# Designing a minibinder for a PepSY domain-containing protein

A histidine sits on a strand of the target, among neighbors that range from oily to charged. The target is a PepSY domain-containing protein from Candidatus Pacearchaeota, possibly just one domain of it, and the binder is a 69-residue helical miniprotein.

Target sequence: MKFSEDYKKLKESSEFNLFKQENPDAFLSGCFFVKDNEAKIETRQIDFFMLHKNKIATFTISNEIFLRIEDQIIIENKRNPLEFIDGIECDFDKIEIMMNEELEKKVVDRKINKIIAVLHNYENKNLWIVTVMLNNFNMLKLKVDADNGEILESKVSNLFDMVRIEKKEK

Starting binder: IYLPLLEVIKVMQSPAKNKKEKIKAIDEYYDEALEELKNYDDPYMTKNLYKYQKKEIKAASEKLKKKLQ

All structures here are computed, and every verdict on binding comes from a predicted interface, not a measurement. Each variant is made from, and compared with, the best design so far, called the template. Mutations always refer to the binder.

## Y44L/L49M

Q: What happens when loop residue Tyr44 becomes leucine and Leu49, in helix 3, becomes methionine?

A: The variant is predicted to bind more weakly. Neither it nor the starting design docks reliably, so contacts cannot explain the difference.

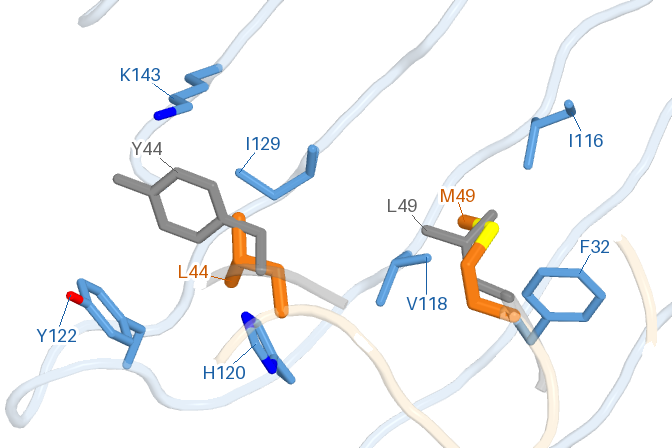
Y44L/L49M near target Ile116, Val118 and Tyr122, with old side chains gray, new ones orange and target residues blue. Only one of the repeated predictions is pictured each time, with dashes for its possible hydrogen bonds; some don't hold up in repeat predictions, and the text doesn't count them.

## Y44D

Q: How does a small, acidic aspartate fare in place of Tyr44?

A: It scores below the template. The binder's placement remains uncertain, leaving no dependable partner for the new charge.

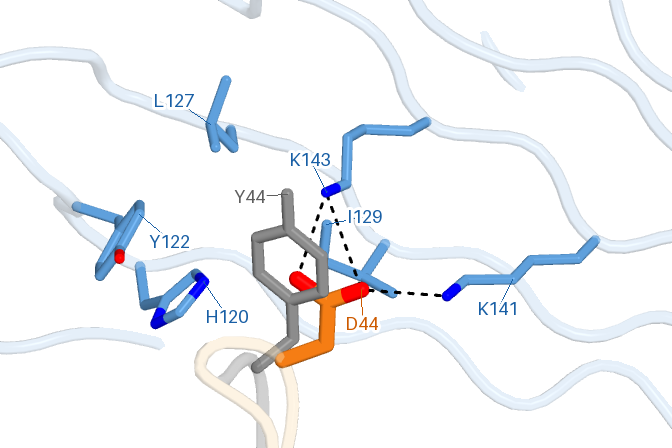
Y44D with target His120, Lys141 and Lys143.

## Y44R/T46V

Q: What about arginine at 44, with valine replacing Thr46 in the same loop?

A: The pair is predicted to weaken binding. It adds positive charge and removes a hydroxyl from position 46, but yields no trustworthy complex to interpret.

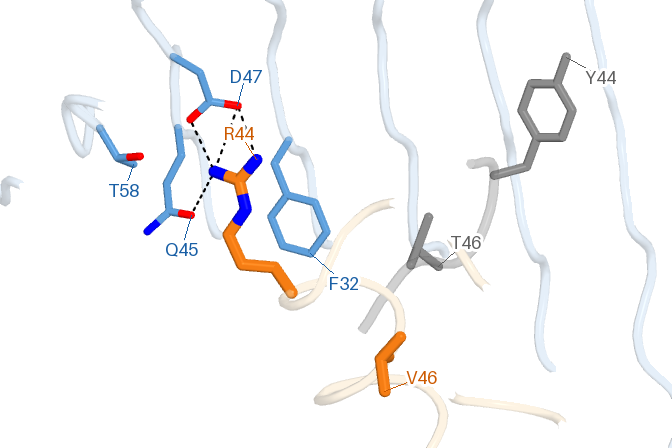
Y44R/T46V with target Phe32, Gln45 and Asp47.

## L6W/Y44F

Q: What follows from tryptophan at 6, in helix 1, and phenylalanine at 44?

A: Weaker binding is predicted. Position 6 grows and position 44 loses its hydroxyl, yet the docking stays unresolved and neither change can be singled out.

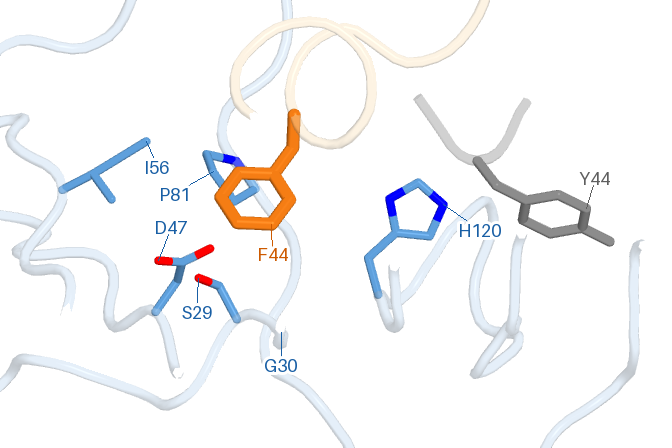
Y44F with target Asp47, Ile56 and His120.

## Y44Q/N48K

Q: How does glutamine at 44 do alongside lysine at 48, in helix 3?

A: This variant scores below the template, again without a reliable placement to explain why. The starting design remains the template.

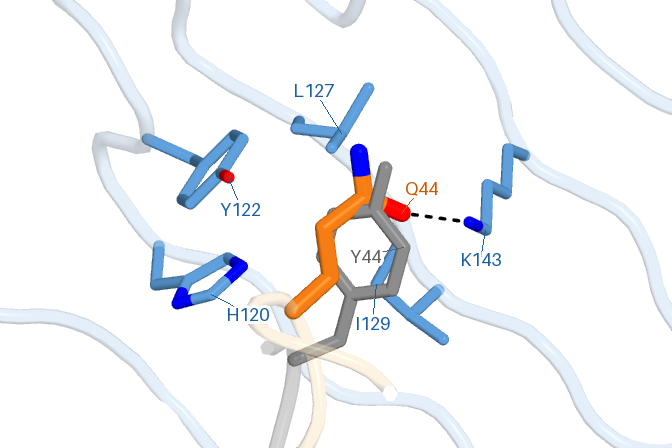
Y44Q with target His120, Tyr122 and Lys143.

## E36K/K47R

Q: What results from reversing the charge at 36, in helix 2, and exchanging lysine for arginine at 47, in helix 3?

A: The variant is predicted to bind far more tightly and becomes the template. A well-defined complex appears. Binder Lys36 forms a salt bridge with target Glu166, which the original glutamate would presumably repel. Binder Arg47 pairs with target Glu70, lies against Ile56 and Ile73, and hydrogen-bonds to the backbone of Asp71. Both suit acidic surroundings, though their separate contributions are unknown.

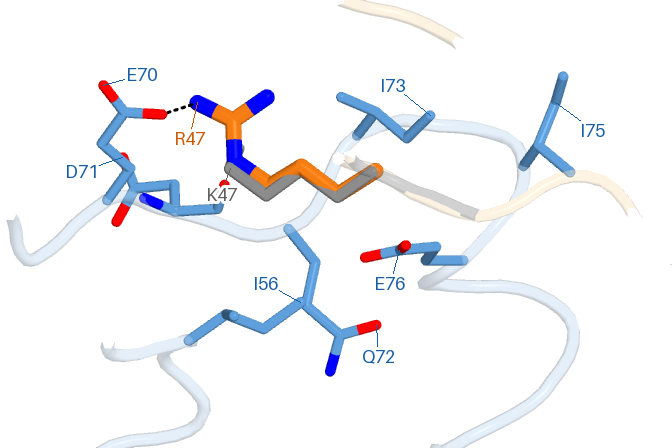
K47R with target Ile56, Glu70, Asp71 and Ile73.

## Y2W/E56K

Q: What if Tyr2, in the N-terminal loop, becomes tryptophan and Glu56, in helix 3, becomes lysine?

A: Predicted binding is much weaker, and the docking turns uncertain. In the template, binder Tyr2 hydrogen-bonds to target Lys114 and rests against Ile116 and Met133, while binder Glu56 forms a salt bridge with that same lysine. The mutations remove the hydroxyl and reverse the charge, so Lys114 plausibly loses both partners.

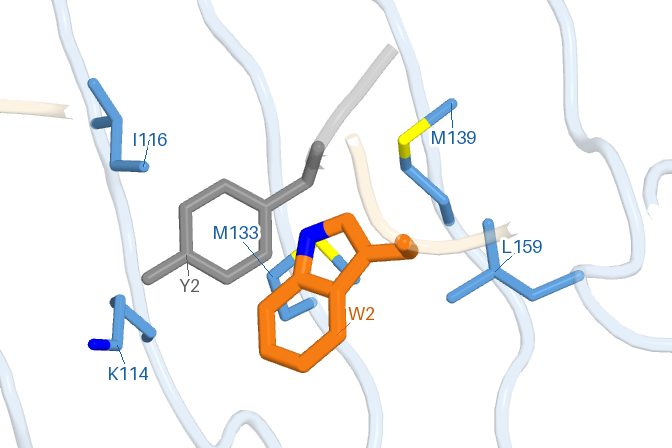
Y2W with target Lys114, Ile116 and Met133.

## Q13P/E32Q

Q: How does the binder respond to proline at 13, in helix 1, and glutamine at 32, in helix 2?

A: These mutations are predicted to impair binding severely, leaving no dependable complex. Binder Gln13 hydrogen-bonds to target Lys167 in the template, and binder Glu32 pairs with target Lys170. Proline cannot make that hydrogen bond and may distort the helix, while glutamine lacks the charge. Either could contribute.

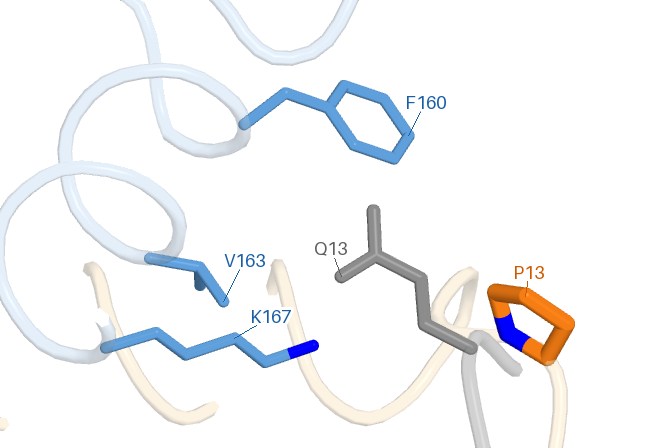
Q13P with target Phe160, Val163 and Lys167.

## Y44M

Q: What does a flexible methionine do in place of Tyr44?

A: It scores about level with the template and is not kept. The tyrosine touches target His120, Tyr122, Ile129 and Lys143, hydrogen-bonding to the last; methionine retains only Tyr122 and Ile129. Binder Tyr2 also loses its hydrogen bond to target Lys114. Apparently neither that bond nor the ring at 44 is indispensable.

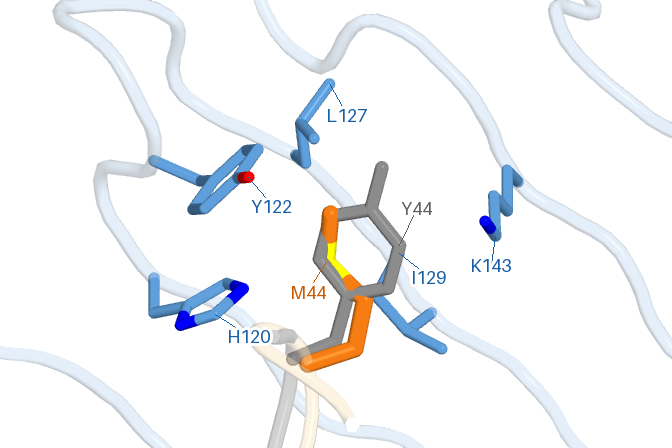
Y44M with target His120, Tyr122, Ile129 and Lys143.

## Y2H

Q: What is the effect of histidine at 2, on its own?

A: It is predicted to weaken binding sharply, and the binder no longer settles into place. This isolates position 2 as sensitive. Histidine is smaller and more polar than tyrosine, so it probably covers target Ile116 and Met133 poorly, besides having less reach toward Lys114.

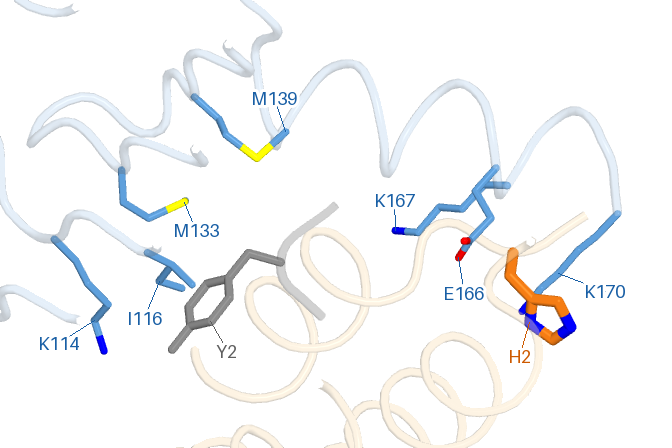
Y2H with target Lys114, Ile116 and Met133.

## Y44L/T46D

Q: How do leucine at 44 and aspartate at 46 fare together?

A: They score far below the template, with no reliable docking. Binder Thr46 normally nestles against target Val118 and His120, and a charge beside the nonpolar valine may be costly. Since methionine is tolerated at 44, suspicion leans toward the aspartate, but the leucine is not cleared.

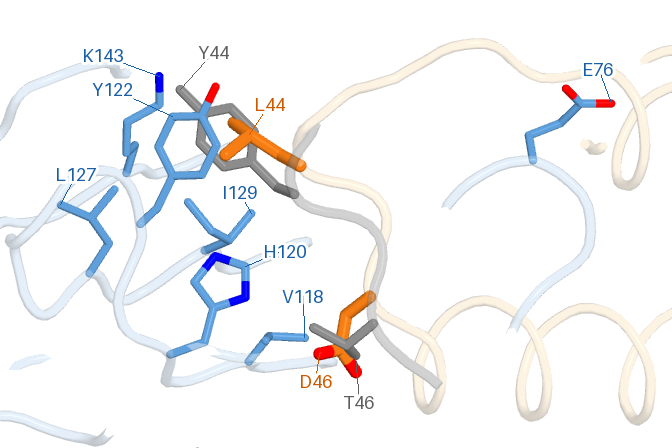
Y44L/T46D with target Val118, His120 and Tyr122.

## L3F/K51F

Q: What comes of phenylalanines at 3, in helix 1, and at 51, in helix 3?

A: The pair is predicted to improve binding and is carried forward. Binder Lys51 pairs with target Glu70 but also sits near the like-charged Arg68. Phe51 gives up both interactions to lie against target Ile73, a natural partner for a nonpolar ring. Position 3 makes no lasting contact before or after, so 51 is the likelier contributor, though it is not tested alone. The gain comes even as binder Glu32 loses its salt bridge to target Lys170.

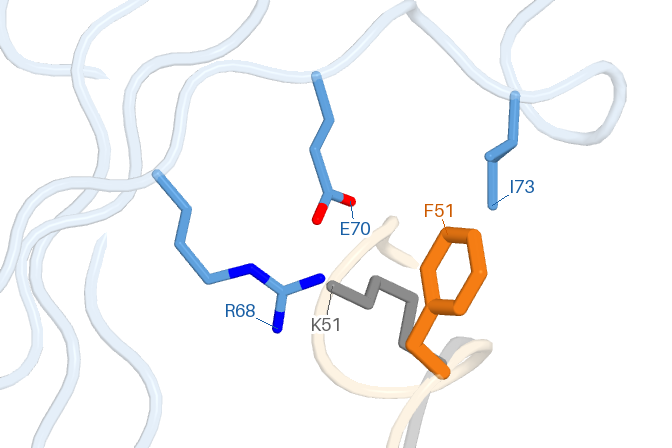
K51F with target Arg68, Glu70 and Ile73.

## L6V/Y44W

Q: What happens when Leu6 shrinks to valine and Tyr44 grows to tryptophan?

A: The variant is predicted to bind much more weakly. Local contacts explain little: Val6 keeps target Leu159 and adds Phe160, while Trp44 trades target Tyr122 for Lys141 and drops the hydrogen bond to Lys143. Elsewhere, binder Tyr2 loses its packing with target Lys114 and Ile116, and binder Leu5 leaves Met133, suggesting that the N-terminal end fits less snugly.

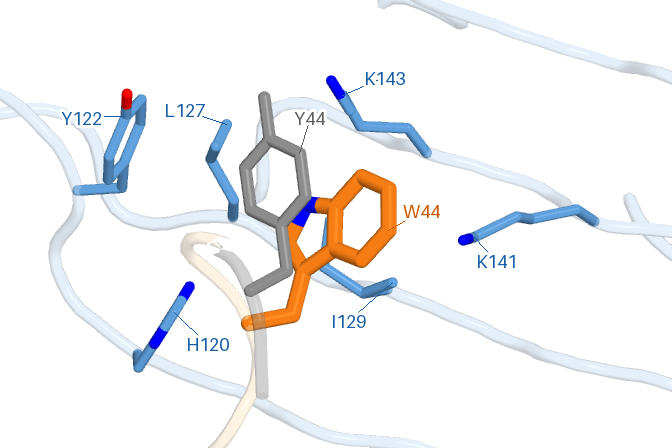
Y44W with target His120, Ile129, Lys141 and Lys143.

## L5F/I9K

Q: Within helix 1, what do phenylalanine at 5 and lysine at 9 do?

A: They are predicted to impair binding greatly. In the template, binder Leu5 and Ile9 together cover a hydrophobic patch of target Met133, Phe137, Leu159, Phe160 and Val163. Neither replacement holds a steady contact, the binder shifts, and its Tyr2 loses its packing too. Burying lysine here would be costly, and the larger ring may also fit badly.

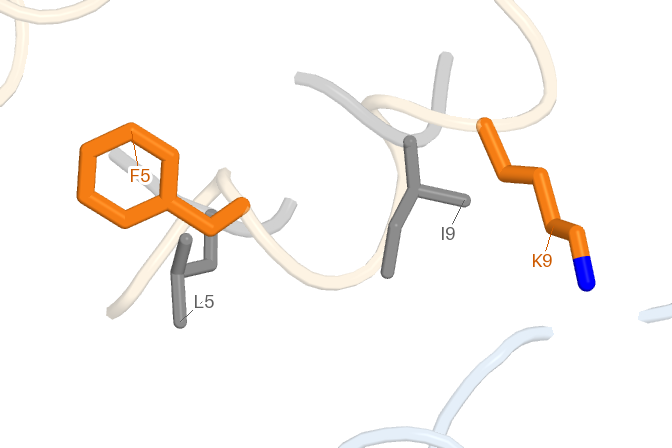
Close-up of L5F/I9K on the binder.

## Q13N/R47Q

Q: What is the result of shortening Gln13 to asparagine and changing Arg47 to glutamine?

A: Predicted binding is essentially unchanged, and the template stays. Asn13 loses the hydrogen bond to target Lys167 and only grazes Phe160 and Val163. Gln47 gives up the salt bridge with target Glu70 but still lies against Ile56 and Ile73, hydrogen-bonding to the backbone of Asp71 and Ile73. A long polar side chain may therefore suffice at 47 without a charge.

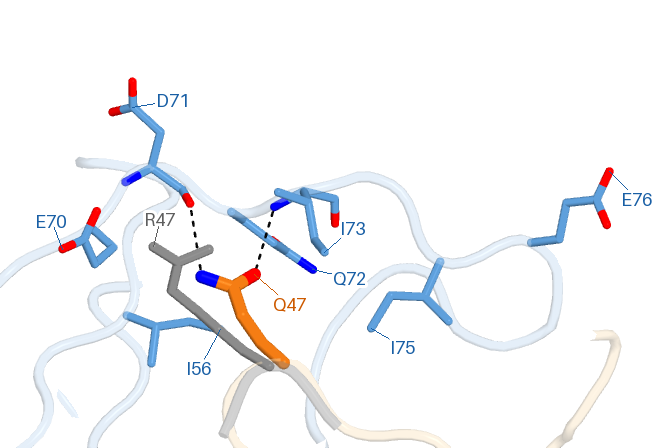
R47Q with target Ile56, Glu70, Asp71 and Ile73.

## Y44D

Q: How does aspartate at 44 fare on the current template?

A: It is predicted to strengthen binding, and this variant becomes the template. Asp44 gives up tyrosine's contacts with target His120 and Tyr122, keeps Ile129, and forms salt bridges with Lys141 and Lys143. These appear to outweigh repulsion from nearby target Glu153, and binder Glu32 also regains target Lys170. The same mutation scores worse in the starting design, perhaps because it pays off only once the loop is held beside the lysines.

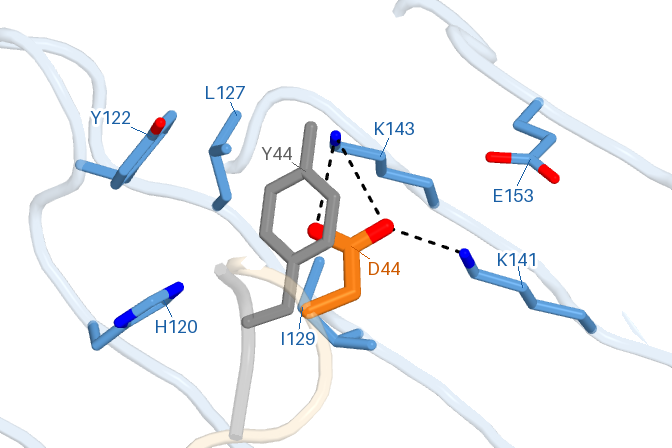
Y44D with target Ile129, Lys141, Lys143 and Glu153.

## Y2L/K36E

Q: What if Tyr2 becomes leucine and Lys36 reverts to glutamate?

A: The variant scores far below the template, and the binder moves. Leu2 abandons target Lys114, Ile116 and Met133, merely brushing Val163. Glu36 finds target Lys170 but faces a like charge at Glu166, formerly its position's salt-bridge partner. Binder Leu5 and Ile9 lose hydrophobic contacts as well. Either mutation could drive the shift.

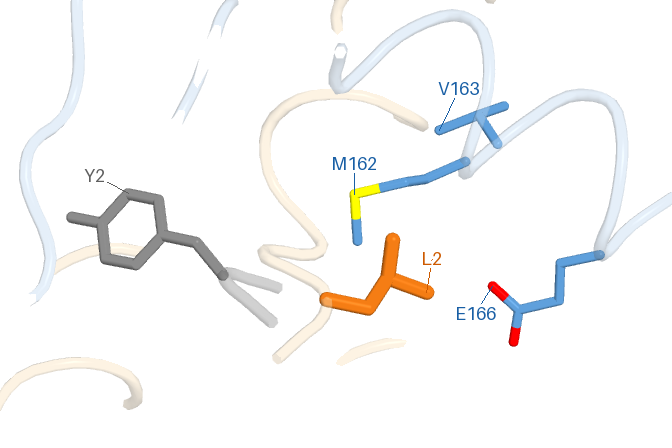
Y2L with target Met162, Val163 and Glu166.

## Q13F

Q: What does phenylalanine alone do at position 13?

A: Much weaker binding is predicted. The hydrogen bond to target Lys167 disappears, the ring finds no stable partner, and the binder shifts, pulling its Tyr2 off target Lys114, Ile116 and Met133. Since the asparagine variant tolerates losing that bond, the ring's bulk or nonpolar character is the likelier cause.

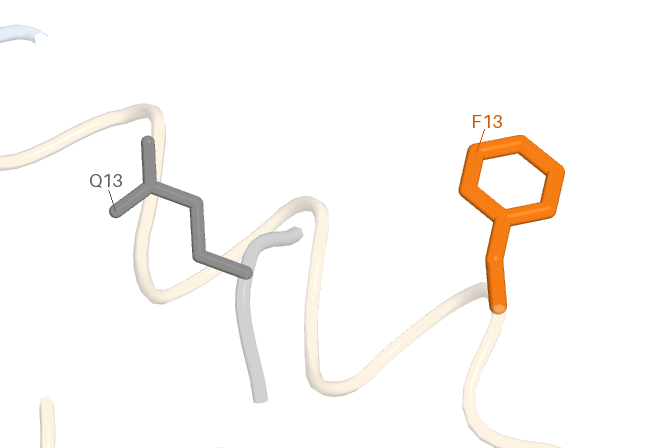
Close-up of Q13F on the binder.

## What the target asks of a binder

The best design carries L3F/E36K/Y44D/K47R/K51F. It is predicted to bind far more tightly than the starting design, with a confidently modelled interface.

Final binder: IYFPLLEVIKVMQSPAKNKKEKIKAIDEYYDEALEKLKNYDDPDMTRNLYFYQKKEIKAASEKLKKKLQ

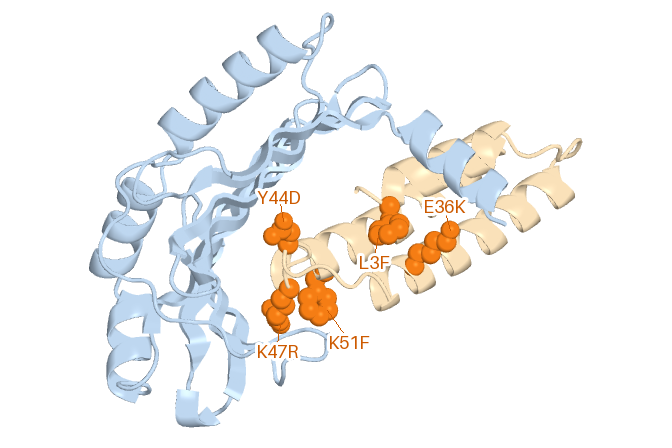
The final complex, with the target pale blue, the binder pale orange and side chains that differ from the start as orange spheres.

The predictions favor a hydrophobic core in which binder Leu5, Leu6 and Ile9 cover the patch around target Phe137 and Leu159. Beside it, tyrosine at binder position 2 spans target Lys114, Ile116 and Met133, while binder Tyr52 and Glu56 also engage Lys114. A nonpolar ring at 51 suits the target's isoleucine-rich loop, touching Ile74 in the final model.

Around these contacts, the predictions favor complementary charges: lysine at binder position 36 facing target Glu166, and aspartate at 44 facing target Lys141 and Lys143 once the binder is docked. Position 47 appears to want a long polar side chain, arginine or glutamine, and position 13 a modest amide.

They disfavor histidine at 2 and phenylalanine at 13, each tested alone. Evidence from paired mutations also cautions against tryptophan or leucine at 2, proline at 13, positive charge at 9 or 56, and negative charge at 36 or 46.